Mutations in an antibody Fv modelled against a Straboviridae Nudix hydrolase

The target was a Nudix hydrolase from Straboviridae: MEISSGIIFIKDDKILLCHATNTPYWGIPKGHIDEGETALEAALREVKEETNFTVTDPENLKDLDEHFYYNGKNMHLFLYKGPNMPDVEKCVCTSMYTKYGKTFPENDAFKWIDLKDIPKYCSKSQSKLLLKVL

The starting Fv, numbered sequentially along each chain, was: VH: QLQLQESGPGLVKPSETLTLTCTVSGGSVSSSGSFRVWIRQPPGKGLEWIGHIIHVELKFYNPSLKSRVTVSVDTSKNQFSLKLNSVAATDTALYYCARLSNPYAETQSSIWGQGTLVTVSS VL: QSALTQPASVSGSPGQSITISCTGTSSDVEDYDYVSWYQQHPGKAPELMIYKDSKRPSGVSDRFSGSKSGNTASLTISGLQAEDEADYYCSSAYGIFHIVFGGGTKLTVL

Folding the sequences together gives this model.
């Protein structure tokens, strides 16, 4: 069982989504929980790595617990509705991967998306997960 | 056992505001995996969703009523409420409050109040 | 804007099976829009009979079954009994954002 952790940012009726490079899908900032890391520590680290945004007021995070994501993988989710939101124009992913000898950021675009549009942007698995926890 | 009870006026004059309150007993008004919902049924007619509040306190409304409707939660009183502005004869209906499970929840239930009839008449 | 269409009435005799249909647009009855079914006896609040297209809440008889194929959901009642005489509503939620009820079907047990 693999576990990832991520943060749902909600501003008004919108959710922050990141475009996964070289895919049609968008998703919340998230990633694998490392050995010795809590779910909260992983979520904060992954948001920084994937968007360059630092959550400075973690007391405003609500723990939404661990949930089934897809076969072999669960996700531990946190909700942020505090005052200090990411500015998508300043977001940049510093986490990189290599494919076919080229290096890419894991995310290459960032957007505030209407909540009703989650199924249009996210994979089926992530759409179901997000709708279940909201 | 969780129970819901509607309260409010049975008679409202045209152009006035209808306010209804749903009191929750035997459990919390704000629990995960469920929605706080207002639904109405005109006499002899079908069910019509008015609006609801999801777990993370975002609110959604029937587009046909959105300009006139507000829903809210008062956790200190364990209640949620409906306000419908500028009522007309076509707003005469039996009004229900309900707690409906999130459609994606693994197990689901529905809990409804008994309903309260609201008549709009001069 | 979305609508769920049900027949206005259906009838059956005790012991028979009947099926009530609920048809929407393809987006209304797809994987993200689970269908629920409610039973309403005269003078009473609706009661959930089926959720997630085919699942029964605790306490609901296994005579009630649900299915969905394409943009049509179905409620089937087997071994029809007098007490099944009621109005039946299908319902769907577009995600968690919009709730729609069908127009309702009056079931008469003859």

Every structure and effect described here was predicted, and none rests on a binding measurement.

The first design changed heavy histidine 55 to tyrosine in CDR-H2 and heavy alanine 105 to leucine in CDR-H3. His55 had only grazed target Lys62, Val133 and Leu134, and Ala105 had no stable contact. The modelled interaction got stronger, and this design became the template, the base for further mutations. Tyr55 lay against target Lys62 and Leu105 against target Lys132, so either larger side chain may have helped by covering a lysine's hydrocarbon stem.

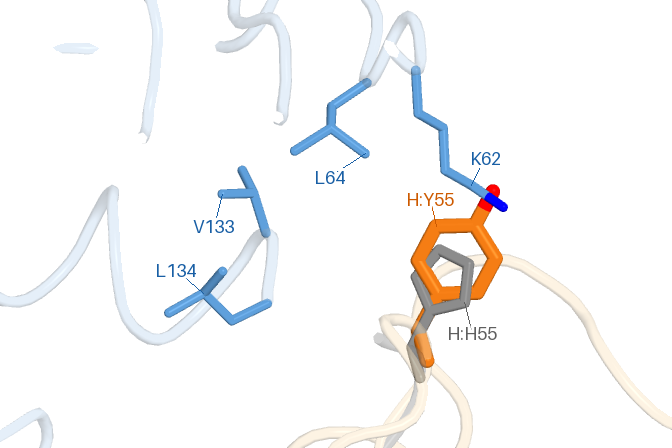
Heavy histidine 55 (gray) to tyrosine (orange), with target Lys62, Leu64, Val133 and Leu134 in blue. The close-ups each come from a single predicted structure, whose polar contacts are dashed; some don't hold up in repeat predictions, and the text doesn't count them.

The second design changed light tyrosine 32 to tryptophan in CDR-L1 and light isoleucine 96 to phenylalanine in CDR-L3. Tyr32 had touched target Pro119, Ser127 and Lys128, and Ile96 target Leu131 and Leu134. By the model, this Fv was far less likely to bind. It could not be placed reliably, possibly because one or both bulkier rings did not fit.

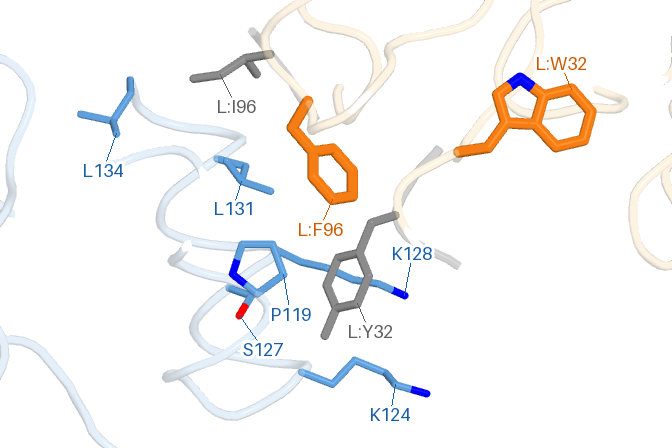
Light tyrosine 32 to tryptophan and isoleucine 96 to phenylalanine, overlaid on the template pose near target Pro119, Lys128, Leu131 and Leu134.

The third design combined heavy valine 56 to methionine with light phenylalanine 97 to glutamate. Val56 had rested on target Leu79 and Leu134, its backbone hydrogen bonded to target Lys81, while Phe97 had covered target Leu115, Lys116 and Leu131. The predicted loss was large, and no dependable complex emerged. A charge beside two leucines would plausibly be costly, though the longer methionine may also have contributed.

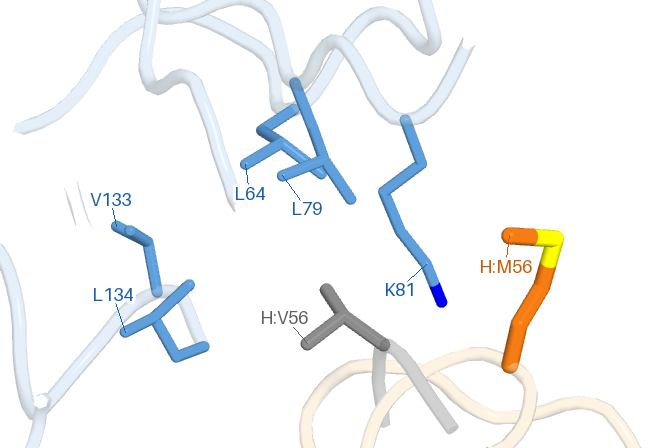
Heavy valine 56 to methionine, overlaid on the template pose near target Leu79, Lys81 and Leu134.

Within CDR-H3, the fourth design changed heavy asparagine 102 to aspartate and heavy tyrosine 104 to aspartate. Asn102 had hydrogen bonded to the backbone of target Leu131 and Lys132, and Tyr104 had leaned on both residues. The pair was computed to be highly unfavorable, and its binding geometry was uncertain. Aspartate lacks both the amide that can donate hydrogen bonds to backbone carbonyls and the broad face of tyrosine, and either deficit could have mattered.

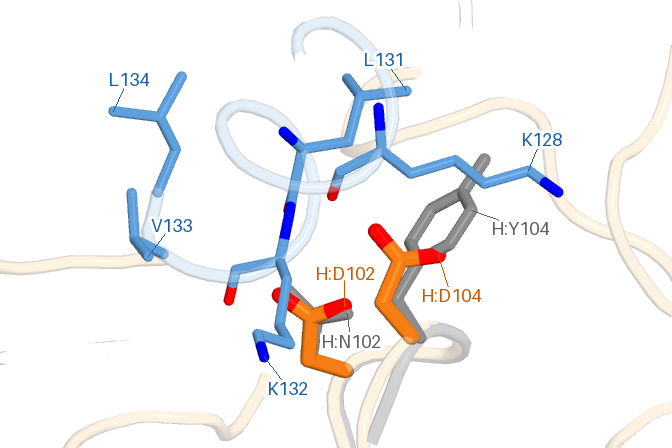
Heavy asparagine 102 and tyrosine 104 to aspartate, overlaid on the template pose near target Lys128, Leu131 and Lys132.

The fifth design carried heavy tyrosine 55 to methionine, heavy leucine 105 to tryptophan and light phenylalanine 97 to glutamate. The heavy residues had contacted target Lys62 and Lys132, respectively, and Phe97 the target patch around Leu115. The modelled interaction became much weaker, with no trustworthy placement. Glutamate at light 97 was again a suspect, but it was never tested alone.

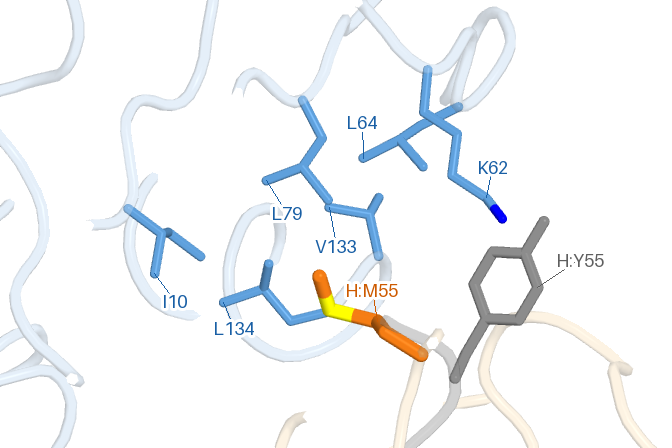
Heavy tyrosine 55 to methionine, overlaid on the template pose near target Lys62, Val133 and Leu134.

The sixth design changed heavy isoleucine 54 to tyrosine, heavy tyrosine 104 to isoleucine and light tyrosine 32 to aspartate. Ile54 had met target Leu134, Tyr104 target Leu131 and Lys132, and Tyr32 target Pro119, Ser127 and Lys128. A large predicted loss followed. The new contacts could not be assigned, but crowding at heavy 54 or removal of either existing ring could have been responsible.

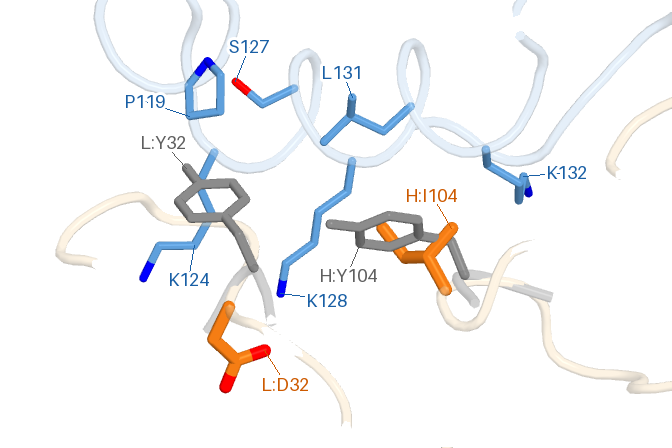
Light tyrosine 32 to aspartate and heavy tyrosine 104 to isoleucine, overlaid on the template pose near target Pro119, Lys128, Leu131 and Lys132.

In the seventh design, the mutations were heavy tyrosine 55 to threonine, heavy leucine 58 to methionine and light isoleucine 96 to leucine. Tyr55 had touched target Lys62, Leu58 target Ile10, and Ile96 target Leu131 and Leu134. The model rated binding far less likely and settled on no clear arrangement. Two mutations preserved hydrophobicity, so side-chain shape may have mattered, although the change at heavy 55 could equally have been the cause.

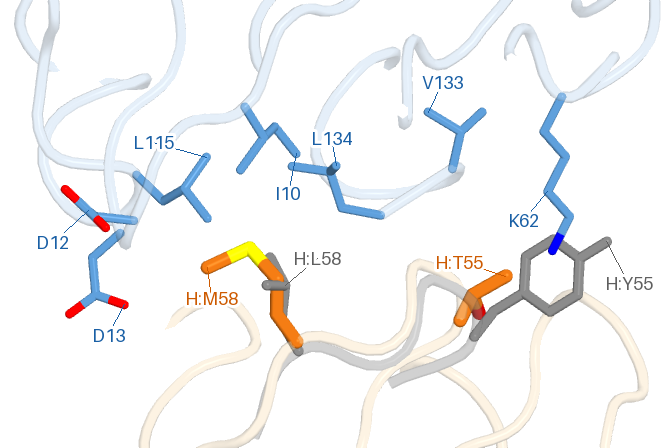
Heavy tyrosine 55 to threonine and leucine 58 to methionine, with target Ile10, Lys62, Leu115 and Leu134.

The eighth design changed heavy tyrosine 55 to phenylalanine, heavy glutamate 57 to aspartate and light phenylalanine 97 to tyrosine. Tyr55 had lain on target Lys62, Glu57 had brushed target Lys81, and Phe97 had covered target Leu115, Lys116 and Leu131. Together they were computed to be strongly unfavorable. No reliable structure was available to explain so large an effect from such conservative mutations.

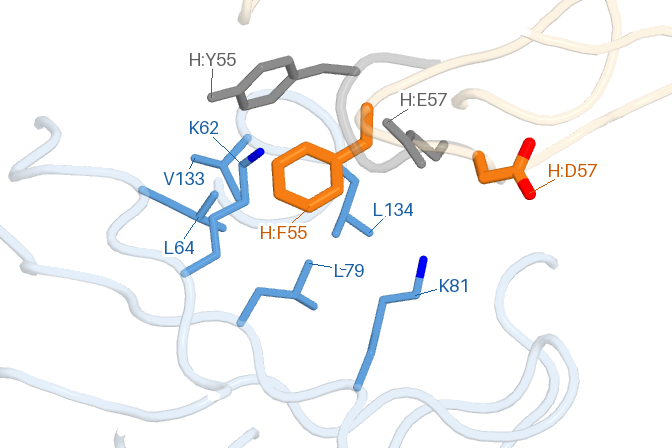
Heavy tyrosine 55 to phenylalanine and glutamate 57 to aspartate, overlaid on the template pose near target Lys62 and Lys81.

The ninth design paired light alanine 93 to serine with light phenylalanine 97 to tyrosine. Ala93 had no regular partner, whereas Phe97 had sat on target Leu115, Lys116 and Leu131. The result was a predicted loss, and the first design remained the template. Ser93 made no stable contact, and Tyr97 kept the packing and added a hydrogen bond to the backbone of target Leu115. However, the backbone bond from heavy Val56 to target Lys81 disappeared, suggesting a shift in how the Fv sat.

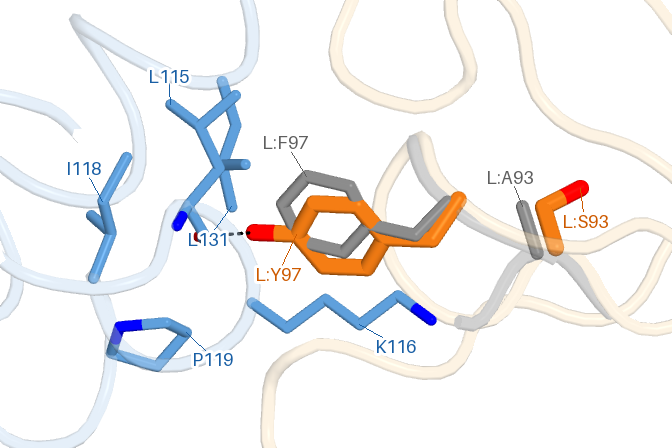
Light phenylalanine 97 to tyrosine and alanine 93 to serine, with target Leu115, Lys116 and Leu131.

The tenth design introduced heavy asparagine 102 to arginine, light isoleucine 96 to tryptophan and light phenylalanine 97 to histidine. Asn102 had bonded to the backbone of target Leu131 and Lys132, and the light pair had covered target Leu115, Lys116, Leu131 and Leu134. The modelled interaction weakened sharply, leaving the pose unresolved. Added bulk at the first two positions or greater polarity at the third probably disturbed the fit around target Leu131.

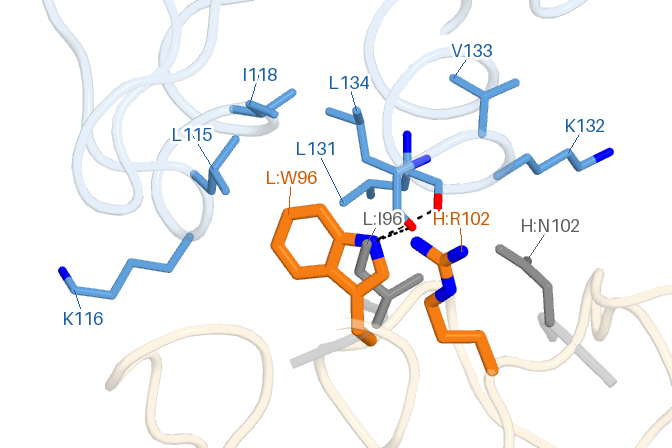
Light isoleucine 96 to tryptophan and heavy asparagine 102 to arginine, with target Leu115, Leu131, Lys132 and Leu134.

The eleventh design changed heavy phenylalanine 35 to leucine in CDR-H1, heavy isoleucine 54 to threonine and heavy tyrosine 55 back to histidine. Phe35 had skimmed target Leu134, Ile54 had pressed against it, and Tyr55 had contacted target Lys62. The predicted gain was large, and this design became the template. Thr54 and His55 hydrogen bonded to the backbone of target Leu134 and Val133, respectively, and both packed against Leu134, while Leu35 had no stable contact. Heavy Leu58 now also reached target Leu115 and Leu134, and heavy Tyr104 reached target Lys128. Since His55 had made only glancing contacts in the starting Fv, its smaller neighbors may have let CDR-H2 settle against the end of the target chain.

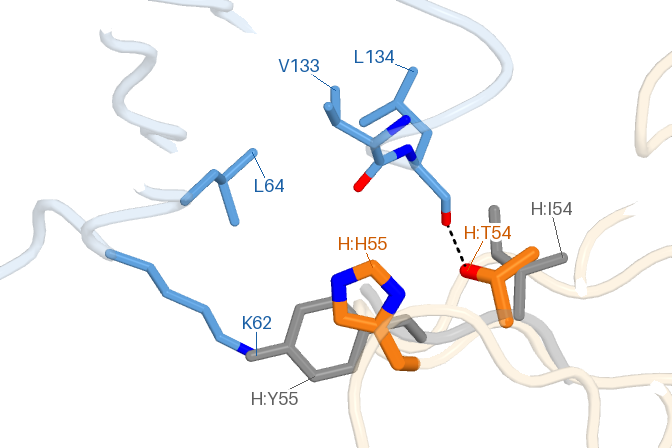
Heavy tyrosine 55 to histidine and isoleucine 54 to threonine, with target Lys62, Val133 and Leu134.

The twelfth design carried heavy leucine 58 to tyrosine, heavy leucine 105 to lysine and light phenylalanine 97 to leucine. Leu58 had touched target Ile10, Leu115 and Leu134, Leu105 target Lys132, and Phe97 target Leu115, Lys116 and Leu131. Binding was much less likely, by the model. Tyr58 retained only target Ile10, Lys105 found no partner, and Leu97 lost target Leu115, which heavy Phe60 picked up. Heavy His55 also lost its hydrogen bond, and light Val29 its contact with target Pro119. Poorer nonpolar packing and a positive charge near target Lys132 were plausible causes.

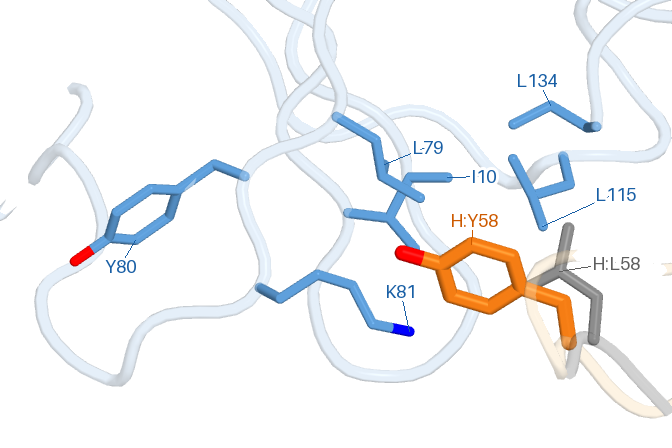
Heavy leucine 58 to tyrosine, with target Ile10, Leu115 and Leu134.

The thirteenth design changed heavy histidine 55 to valine, valine 56 to aspartate and leucine 58 to tyrosine. All three had contacted target Leu134, with His55 also bonded to target Val133, Val56 engaging target Leu79 and Lys81, and Leu58 touching target Ile10 and Leu115. This set was computed to be very unfavorable. Asp56 formed a salt bridge with target Lys62, Tyr58 met target Ile10, Asp13 and Leu115, and Val55 had no lasting contact. None still held target Leu134, and heavy Thr54 lost its hydrogen bond there, losses that apparently outweighed the new charge pair.

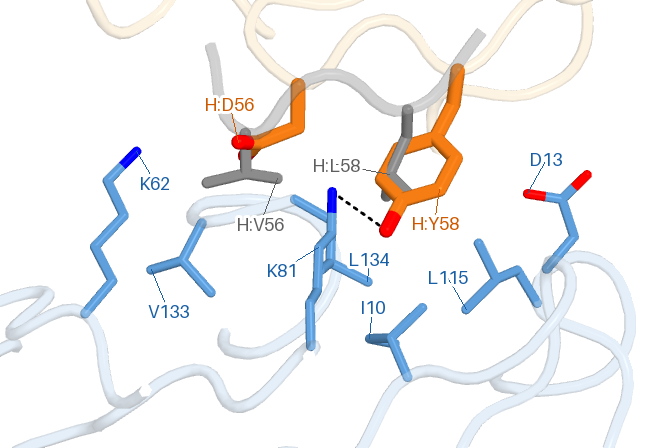
Heavy valine 56 to aspartate and leucine 58 to tyrosine, with target Ile10, Asp13, Lys62, Leu115 and Leu134.

The fourteenth design combined heavy arginine 36 to tryptophan, heavy lysine 59 to threonine and light aspartate 31 to glycine. Only Asp31 had a stable contact, packing against target Lys124 and forming a salt bridge with it. The modelled interaction grew stronger, and all three mutations were kept. None of the new residues engaged the target. Heavy Val56 gained contact with target Lys62, and light Tyr32 lost target Lys128, changes that did not clearly explain the gain.

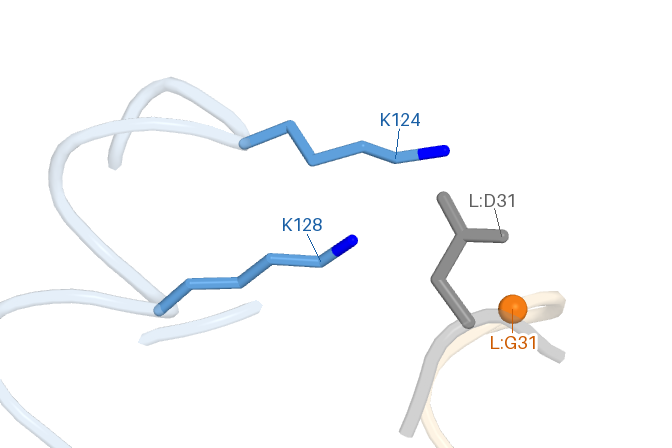
Light aspartate 31 to glycine, with target Lys124 and Lys128.

The fourteenth design was the best overall, with a confidently modelled interface and a large predicted gain over the start. It carried heavy Leu35, Trp36, Thr54, Thr59 and Leu105 and light Gly31, and its sequence was: VH: QLQLQESGPGLVKPSETLTLTCTVSGGSVSSSGSLWVWIRQPPGKGLEWIGHITHVELTFYNPSLKSRVTVSVDTSKNQFSLKLNSVAATDTALYYCARLSNPYLETQSSIWGQGTLVTVSS VL: QSALTQPASVSGSPGQSITISCTGTSSDVEGYDYVSWYQQHPGKAPELMIYKDSKRPSGVSDRFSGSKSGNTASLTISGLQAEDEADYYCSSAYGIFHIVFGGGTKLTVL

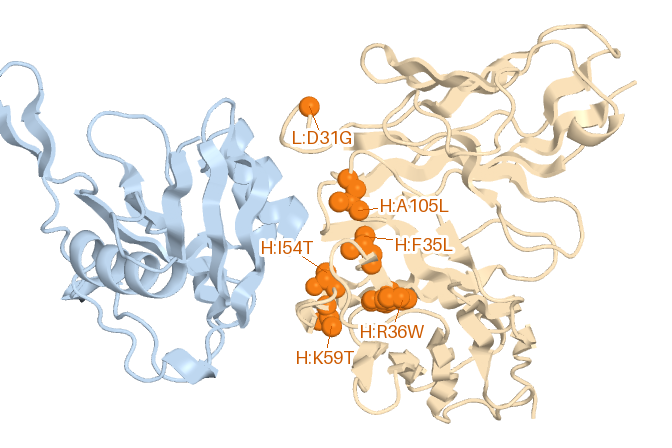
The final complex, with the target in pale blue, the Fv in pale orange and side chains that differ from the start as orange spheres.

The predictions favored a binder that gripped the target's terminal backbone and covered the nearby leucines. Compact polar residues supplied the hydrogen bonds: heavy Thr54 to target Leu134, heavy His55 to target Val133, and heavy Asn102 to target Leu131 and Lys132. Light Tyr94 added one to the backbone of target Lys116. Aliphatic side chains at heavy 56, heavy 58 and light 96 surrounded target Leu134, and phenylalanine at light 97 spanned target Leu115, Lys116 and Leu131. Heavy Tyr104 and Leu105 lay along target Lys132, and light Tyr32 on target Pro119, whereas the salt bridge to target Lys124 was dispensable. The model disfavored designs that put charges at these packing or backbone-binding positions, or bulky rings at heavy 54, heavy 58 or light 96. Because mutations always came in groups, each of these single-position preferences remained an inference.